Target, a phosphopantetheine attachment site protein from Legionella: MNKDLLLNDLAKLLELDKHLLSDTFLLNDEANWDSLAVVSTVAAIDQHYKVSVRGSELMSCNTVKDIFYLIENFN

Starting nanobody (VHH): QVKLEESGGGLVQAGGSLRLSCAASGRTDIILDVGWFRQTPGKERELVAAISMRRPRTHYADSVKGRFTISRDNAKSTVYLQMNSLKPEDTAVYYCAAFESESYDWYWGPGTQVTVSS

The site is mostly helical, centred on target residues S35 to A43. Binder D33 in CDR1 hydrogen-bonds to target S35, while R55 and R57 in CDR2 form salt bridges with target D34. CDR3 covers target V39, G55, S56 and M59. Numbering is sequential along each chain, and all mutations are in the binder. Structures and mutational effects alike come from prediction, not measurement.

## Variant 1: position 104

We mutate Y to K at position 104 in CDR3, where tyrosine contacts target S56 and M59 and shares a backbone hydrogen bond with S56. The substitution is predicted to reduce affinity sharply. No reliable pose emerges, probably because charged, flexible lysine cannot replace a flat packing surface.

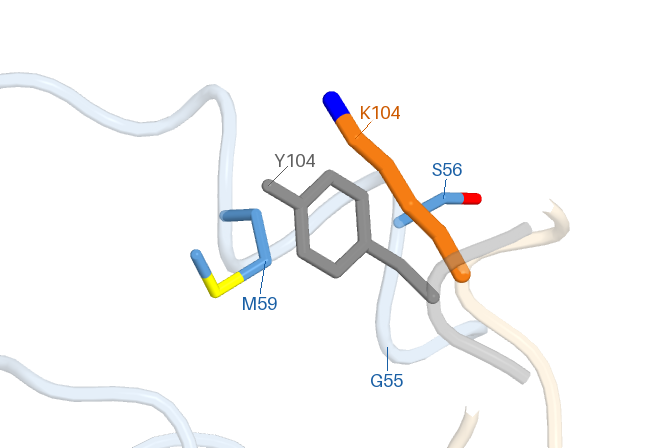
Y to K at 104, overlaid on the earlier pose near target G55, S56 and M59, with the old side chain gray, the new orange and the target blue. Each close-up shows one of several predicted models, with close polar atoms joined by dashes; the text follows the consensus of the predictions, so the two can differ.

## Variant 2: positions 32, 50 and 57

The mutations are L to M at position 32, A to V at 50 and R to N at 57. L32 touches target S35, and A50 grazes target L36. Besides its salt bridge, R57 lies against target L36 and hydrogen-bonds to the backbone of target L13 and N32.

This variant is expected to lose much affinity. Its placement is uncertain; losing arginine is a plausible cause, though not isolated here.

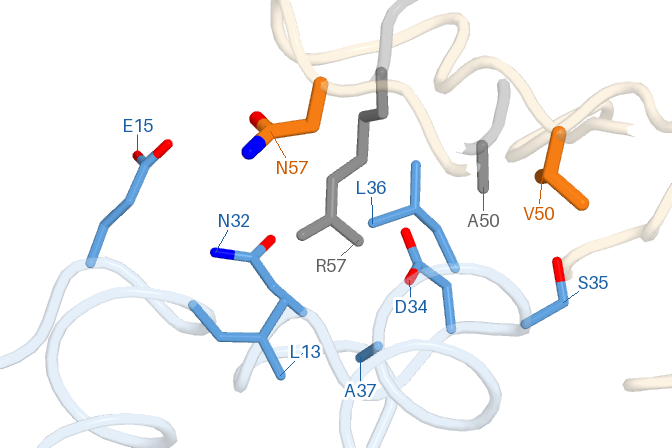
R to N at 57 and A to V at 50, near target L13, N32, D34 and L36.

## Variant 3: positions 52, 55 and 57

We change S to F at position 52, R to K at 55 and R to S at 57. S52 skims target L36, and both arginines pair with target D34. The predicted effect on binding is a large reduction, with no dependable pose. Lysine keeps the charge but serine does not, which may weaken the hold on D34.

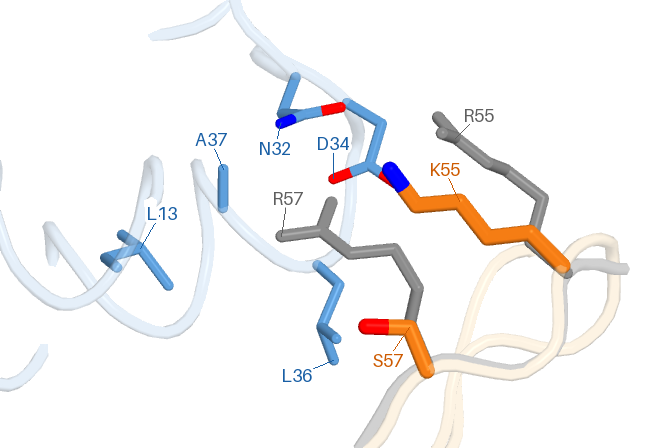
R to S at 57 and R to K at 55, overlaid on the earlier pose near target D34.

## Variant 4: position 33

We mutate D to S at position 33, which hydrogen-bonds to target S35 and rests against S35 and L36. The substitution reduces predicted affinity. Serine keeps the hydrogen bond but loses the packing, suggesting that aspartate's shape also counts.

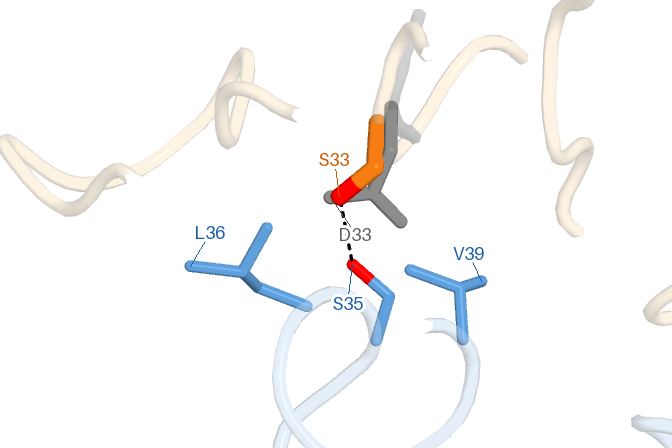
D to S at 33, beside target S35, L36 and V39.

## Variant 5: position 104

Y to F at position 104 removes the hydroxyl from the ring against target S56 and M59. The variant is expected to keep roughly the same affinity. Both packing contacts survive, so the hydroxyl seems dispensable, although the backbone hydrogen bond goes and binder F99 leaves target G55. The working design retains tyrosine.

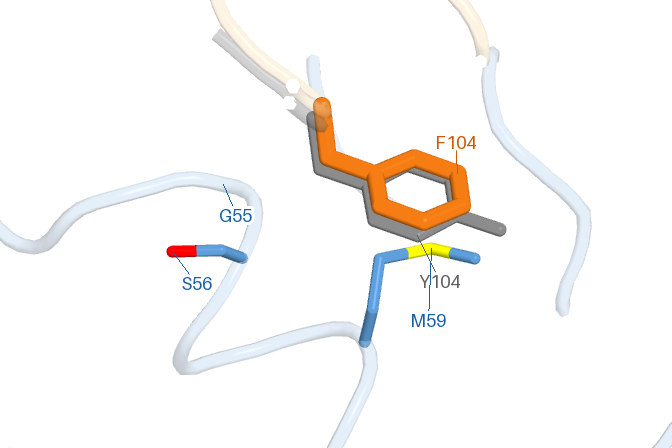
Y to F at 104, beside target G55, S56 and M59.

## Variant 6: positions 32, 51 and 99

We change L to G at position 32, I to L at 51 and F to V at 99. L32 touches target S35, I51 grazes target L36, and F99 covers target S35, V39 and G55. The computed effect on binding is an improvement, and this becomes the working design.

G32 makes no lasting contact, L51 still grazes L36, and V99 touches only V39. Binder Y104 now spreads over target S35, V38, V39, G55 and S56, giving up M59 and its backbone hydrogen bond. Binder D33, F37 and D62 gain target V39, A43 and K12 respectively, while binder H59 leaves target S40. Smaller side chains may let the surfaces settle together, but no single mutation can be credited.

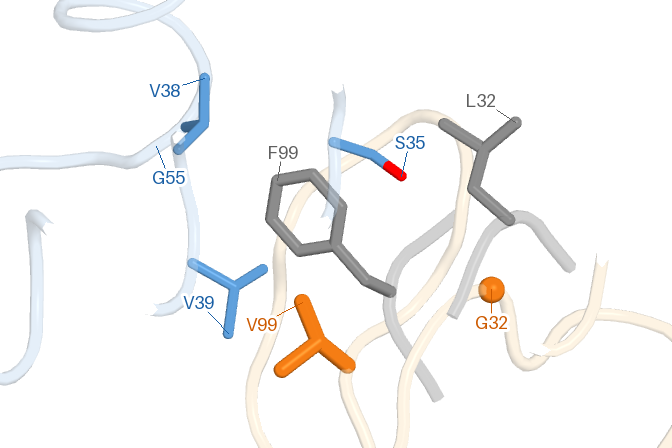
F to V at 99 and L to G at 32, near target S35, V38, V39 and G55.

## Variant 7: positions 54, 104 and 106

The mutations are R to Y at position 54, Y to F at 104 and W to L at 106. R54 has no stable partner, Y104 covers the patch around target V38, and W106 lies on target V39 and V42. Together they sharply reduce predicted affinity and leave the pose unresolved. Leucine may cover those valines less well than tryptophan.

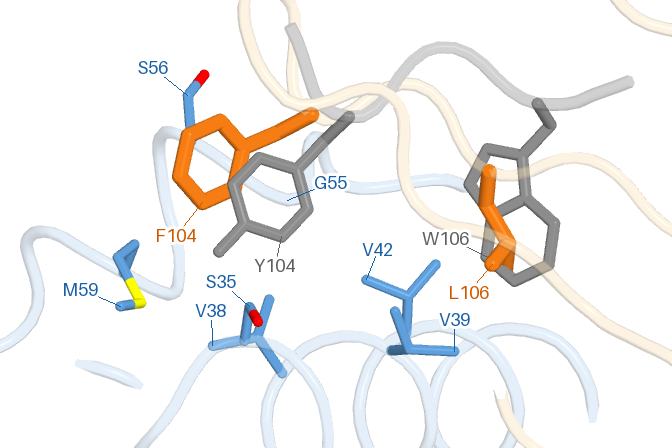
Y to F at 104 and W to L at 106, near target V38, V39 and V42.

## Variant 8: position 51

We mutate L to F at position 51, which only brushes target L36. The variant is expected to lose much affinity, and has no credible pose. So light a contact does not explain this; the ring may disturb the nanobody's own packing.

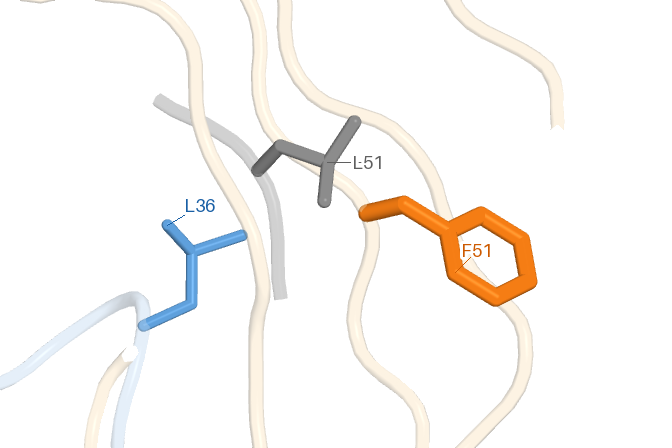
L to F at 51, near target L36.

## Variant 9: positions 32, 103 and 106

We change G to L at position 32, S to Y at 103 and W to L at 106. Only W106 has consistent contacts, with target V39 and V42. The predicted effect is a large reduction in binding, without a settled pose. Suspicion again falls on losing tryptophan, though added bulk at 32 or 103 could contribute.

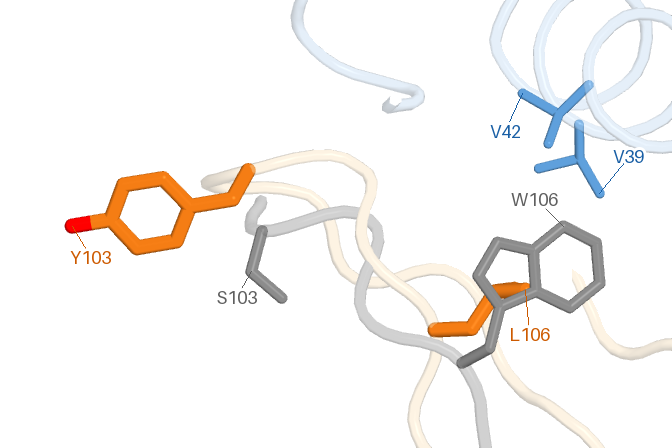
W to L at 106 and S to Y at 103, with target V39 and V42.

## Variant 10: position 104

We mutate Y to F at position 104, where the ring now lies on target S35, V38, V39, G55 and S56. The substitution enhances predicted affinity and joins the working design.

Phenylalanine keeps those contacts and adds target M59. The same mutation is neutral in variant 5, so context matters: the repositioned ring probably meets a more hydrophobic patch, where a hydroxyl is unhelpful.

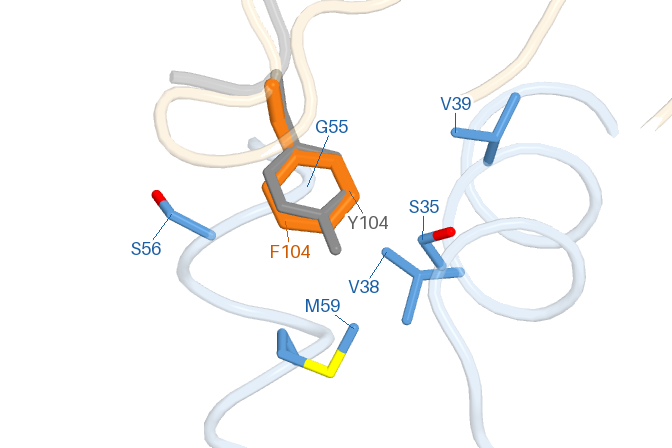
Y to F at 104, among target S35, V38, V39, G55, S56 and M59.

## Variant 11: position 57

R to N at position 57 replaces the residue linking target D34, L36 and the backbone of L13 and N32. The variant is predicted to lose much affinity, with no trustworthy pose. Asparagine can hydrogen-bond, but probably lacks the necessary reach and charge.

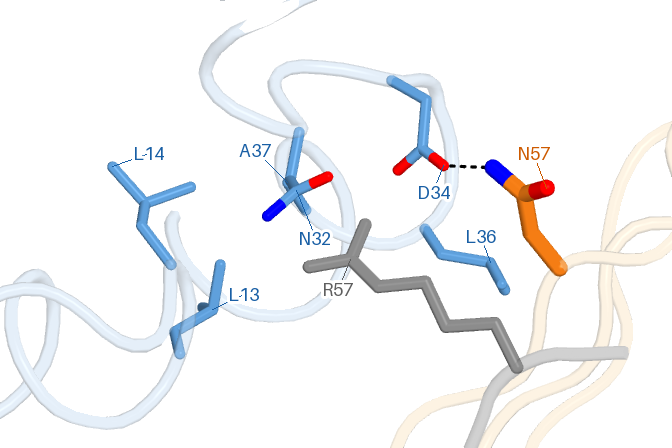
R to N at 57, near target L13, N32, D34 and L36.

## Variant 12: position 99

We mutate V to T at position 99, which rests on target V39. The computed effect on binding is a large reduction. Threonine still touches V39, but binder R57 loses its hydrogen bond to target N32, and binder W106 leaves target V42. Since the shapes are similar, the likely problem is a hydroxyl in nonpolar surroundings.

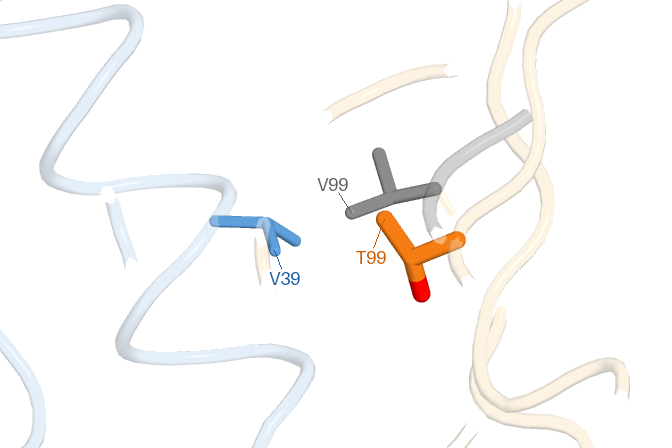
V to T at 99, beside target V39.

## Variant 13: position 57

R to Q at position 57 puts an amide in place of the group pairing with target D34. The substitution is predicted to reduce affinity greatly, and no clear pose results. Glutamine is longer than asparagine but still cannot form the salt bridge, a likely cause.

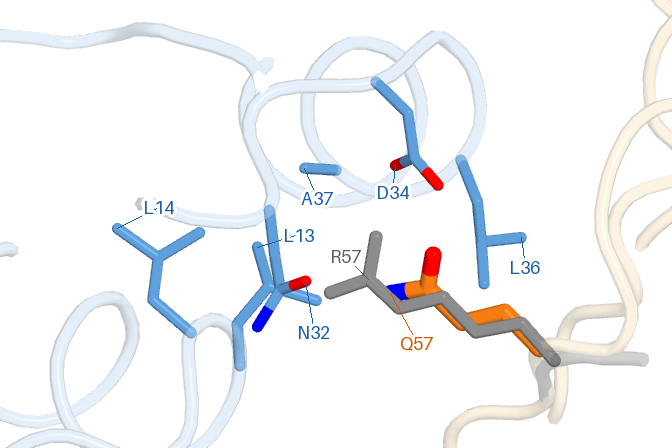
R to Q at 57, overlaid on the earlier pose near target L13, N32 and D34.

## Variant 14: position 51

We mutate L to V at position 51, at the fringe of target L36. The variant is expected to keep about the working design's affinity. Valine still grazes L36, though binder R57 loses its hydrogen bond to target L13. The position seems to tolerate branched aliphatic residues, and leucine stays.

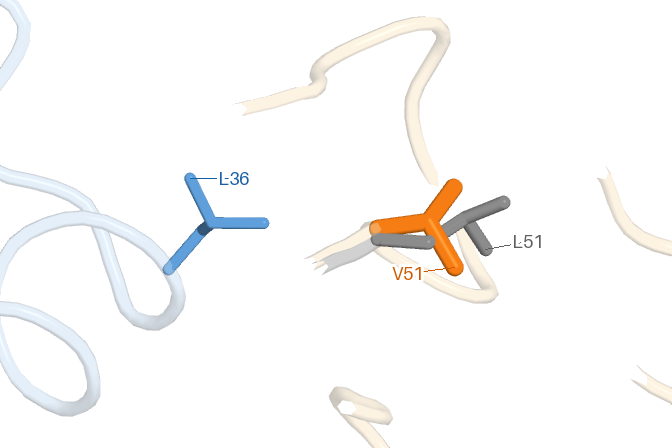
L to V at 51, near target L36.

## Variant 15: positions 51, 55 and 103

We change L to Y at position 51, R to G at 55 and S to G at 103. L51 skims target L36, R55 pairs with target D34, and S103 has no regular partner. The predicted effect is a large drop in binding, with the pose undetermined. Either another ring at 51 or the missing salt bridge could account for it.

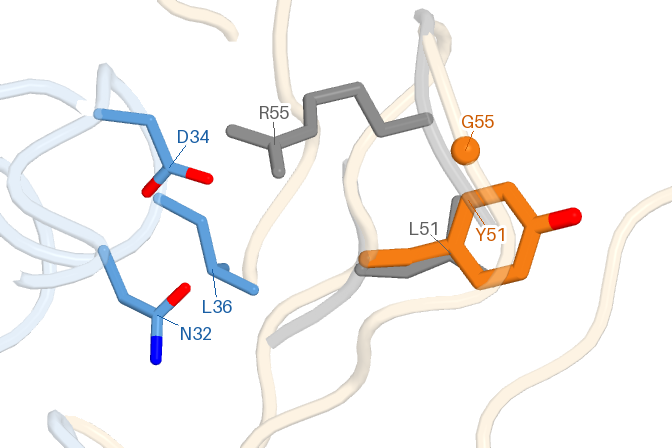
R to G at 55 and L to Y at 51, near target N32, D34 and L36.

## Variant 16: positions 33, 50 and 104

The mutations are D to Q at position 33, A to F at 50 and F to S at 104. D33 hydrogen-bonds to target S35 and the L36 backbone, A50 brushes target L36 and S40, and F104 spans target V38 to M59. The substitutions greatly reduce predicted affinity, leaving no convincing pose. Lost ring packing, disrupted hydrogen bonds and crowding are all possible causes.

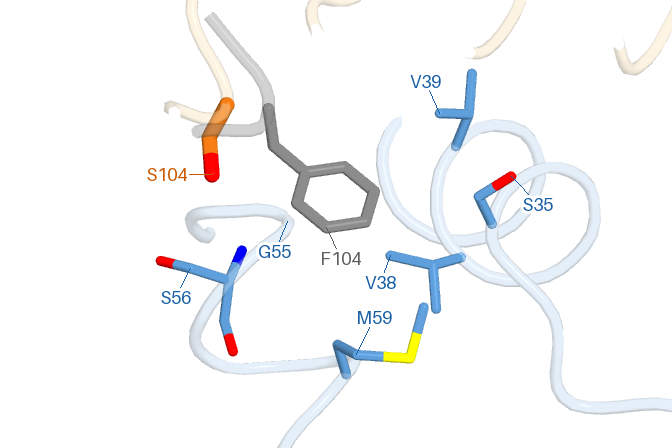
F to S at 104, overlaid on the earlier pose near target V38, V39 and M59.

## Variant 17: positions 55, 59 and 104

We change R to Y at position 55, H to G at 59 and F to L at 104. These residues contact target D34, L13 and the V38 patch, respectively. The variant is expected to lose much affinity, and its placement is unreliable. It gives up a charge and two rings at once, so we cannot assign the cause.

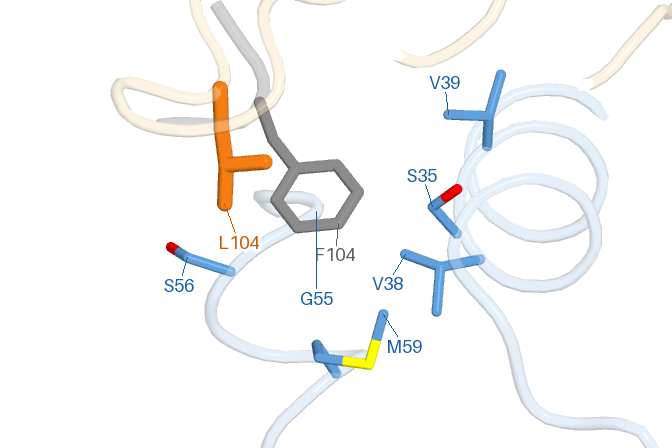
F to L at 104, overlaid on the earlier pose near target V38, V39 and M59.

## Variant 18: position 57

R to G at position 57 removes the side chain reaching target L13, N32, D34 and L36. The computed effect on binding is a large reduction, with no well-defined pose. Glycine offers nothing to replace those contacts and may also loosen CDR2.

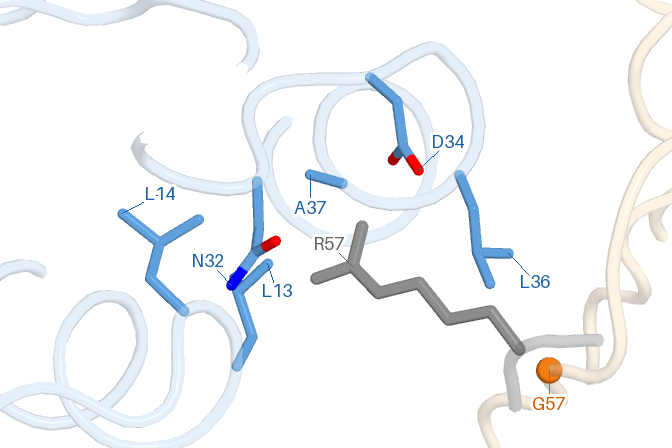
R to G at 57, near target L13, N32, D34 and L36.

## Variant 19: position 57

We mutate R to L at position 57, where arginine packs against target L36 alongside its polar contacts. The substitution sharply reduces predicted affinity, and the pose is uncertain. Hydrophobic bulk apparently cannot replace the salt bridge and hydrogen bonds.

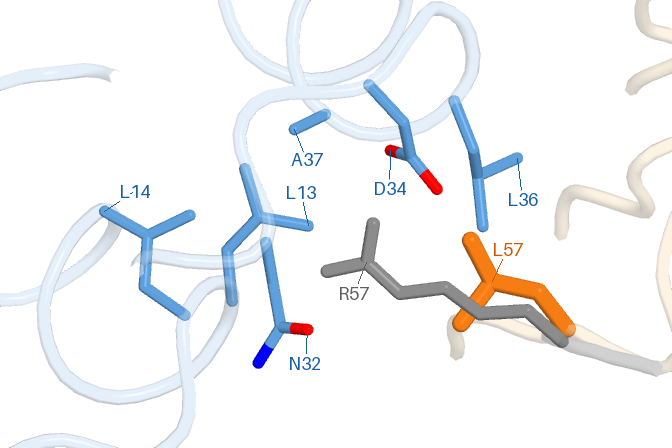
R to L at 57, overlaid on the earlier pose near target L13, N32, D34 and L36.

## The resulting design

The best design is variant 10, with a confidently modelled interface and much better predicted binding than the start. It carries L to G at 32, I to L at 51, F to V at 99 and Y to F at 104.

Final sequence: QVKLEESGGGLVQAGGSLRLSCAASGRTDIIGDVGWFRQTPGKERELVAALSMRRPRTHYADSVKGRFTISRDNAKSTVYLQMNSLKPEDTAVYYCAAVESESFDWYWGPGTQVTVSS

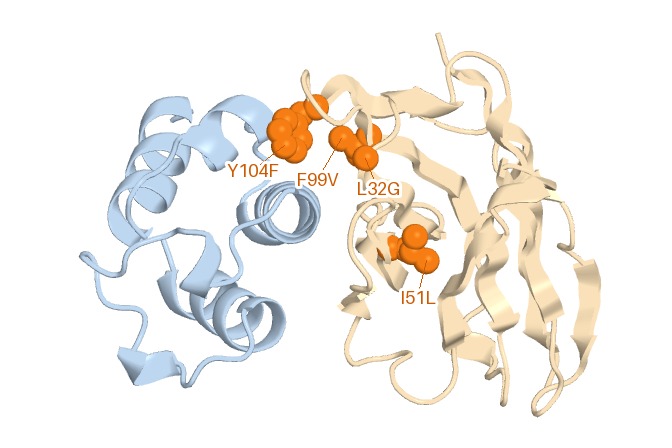
The final complex, with the target pale blue, the binder pale orange and side chains differing from the start as orange spheres.

## What this target wants

Around target D34, the predictions favor arginine at binder position 57, combining charge, reach and backbone hydrogen bonding. They also favor aspartate over serine at 33, against target S35 and L36. Binder R55 and D62 add salt bridges to target D34 and K12, though neither is tested alone.

Over target V38, V39, V42 and M59, they favor nonpolar CDR3 side chains: valine at 99, phenylalanine at 104 and probably tryptophan at 106, which changes only alongside other mutations. Position 51 suits a branched aliphatic residue.

The predictions argue against an uncharged residue at 57, a hydroxyl at 99, lysine at 104 and an aromatic ring at 51.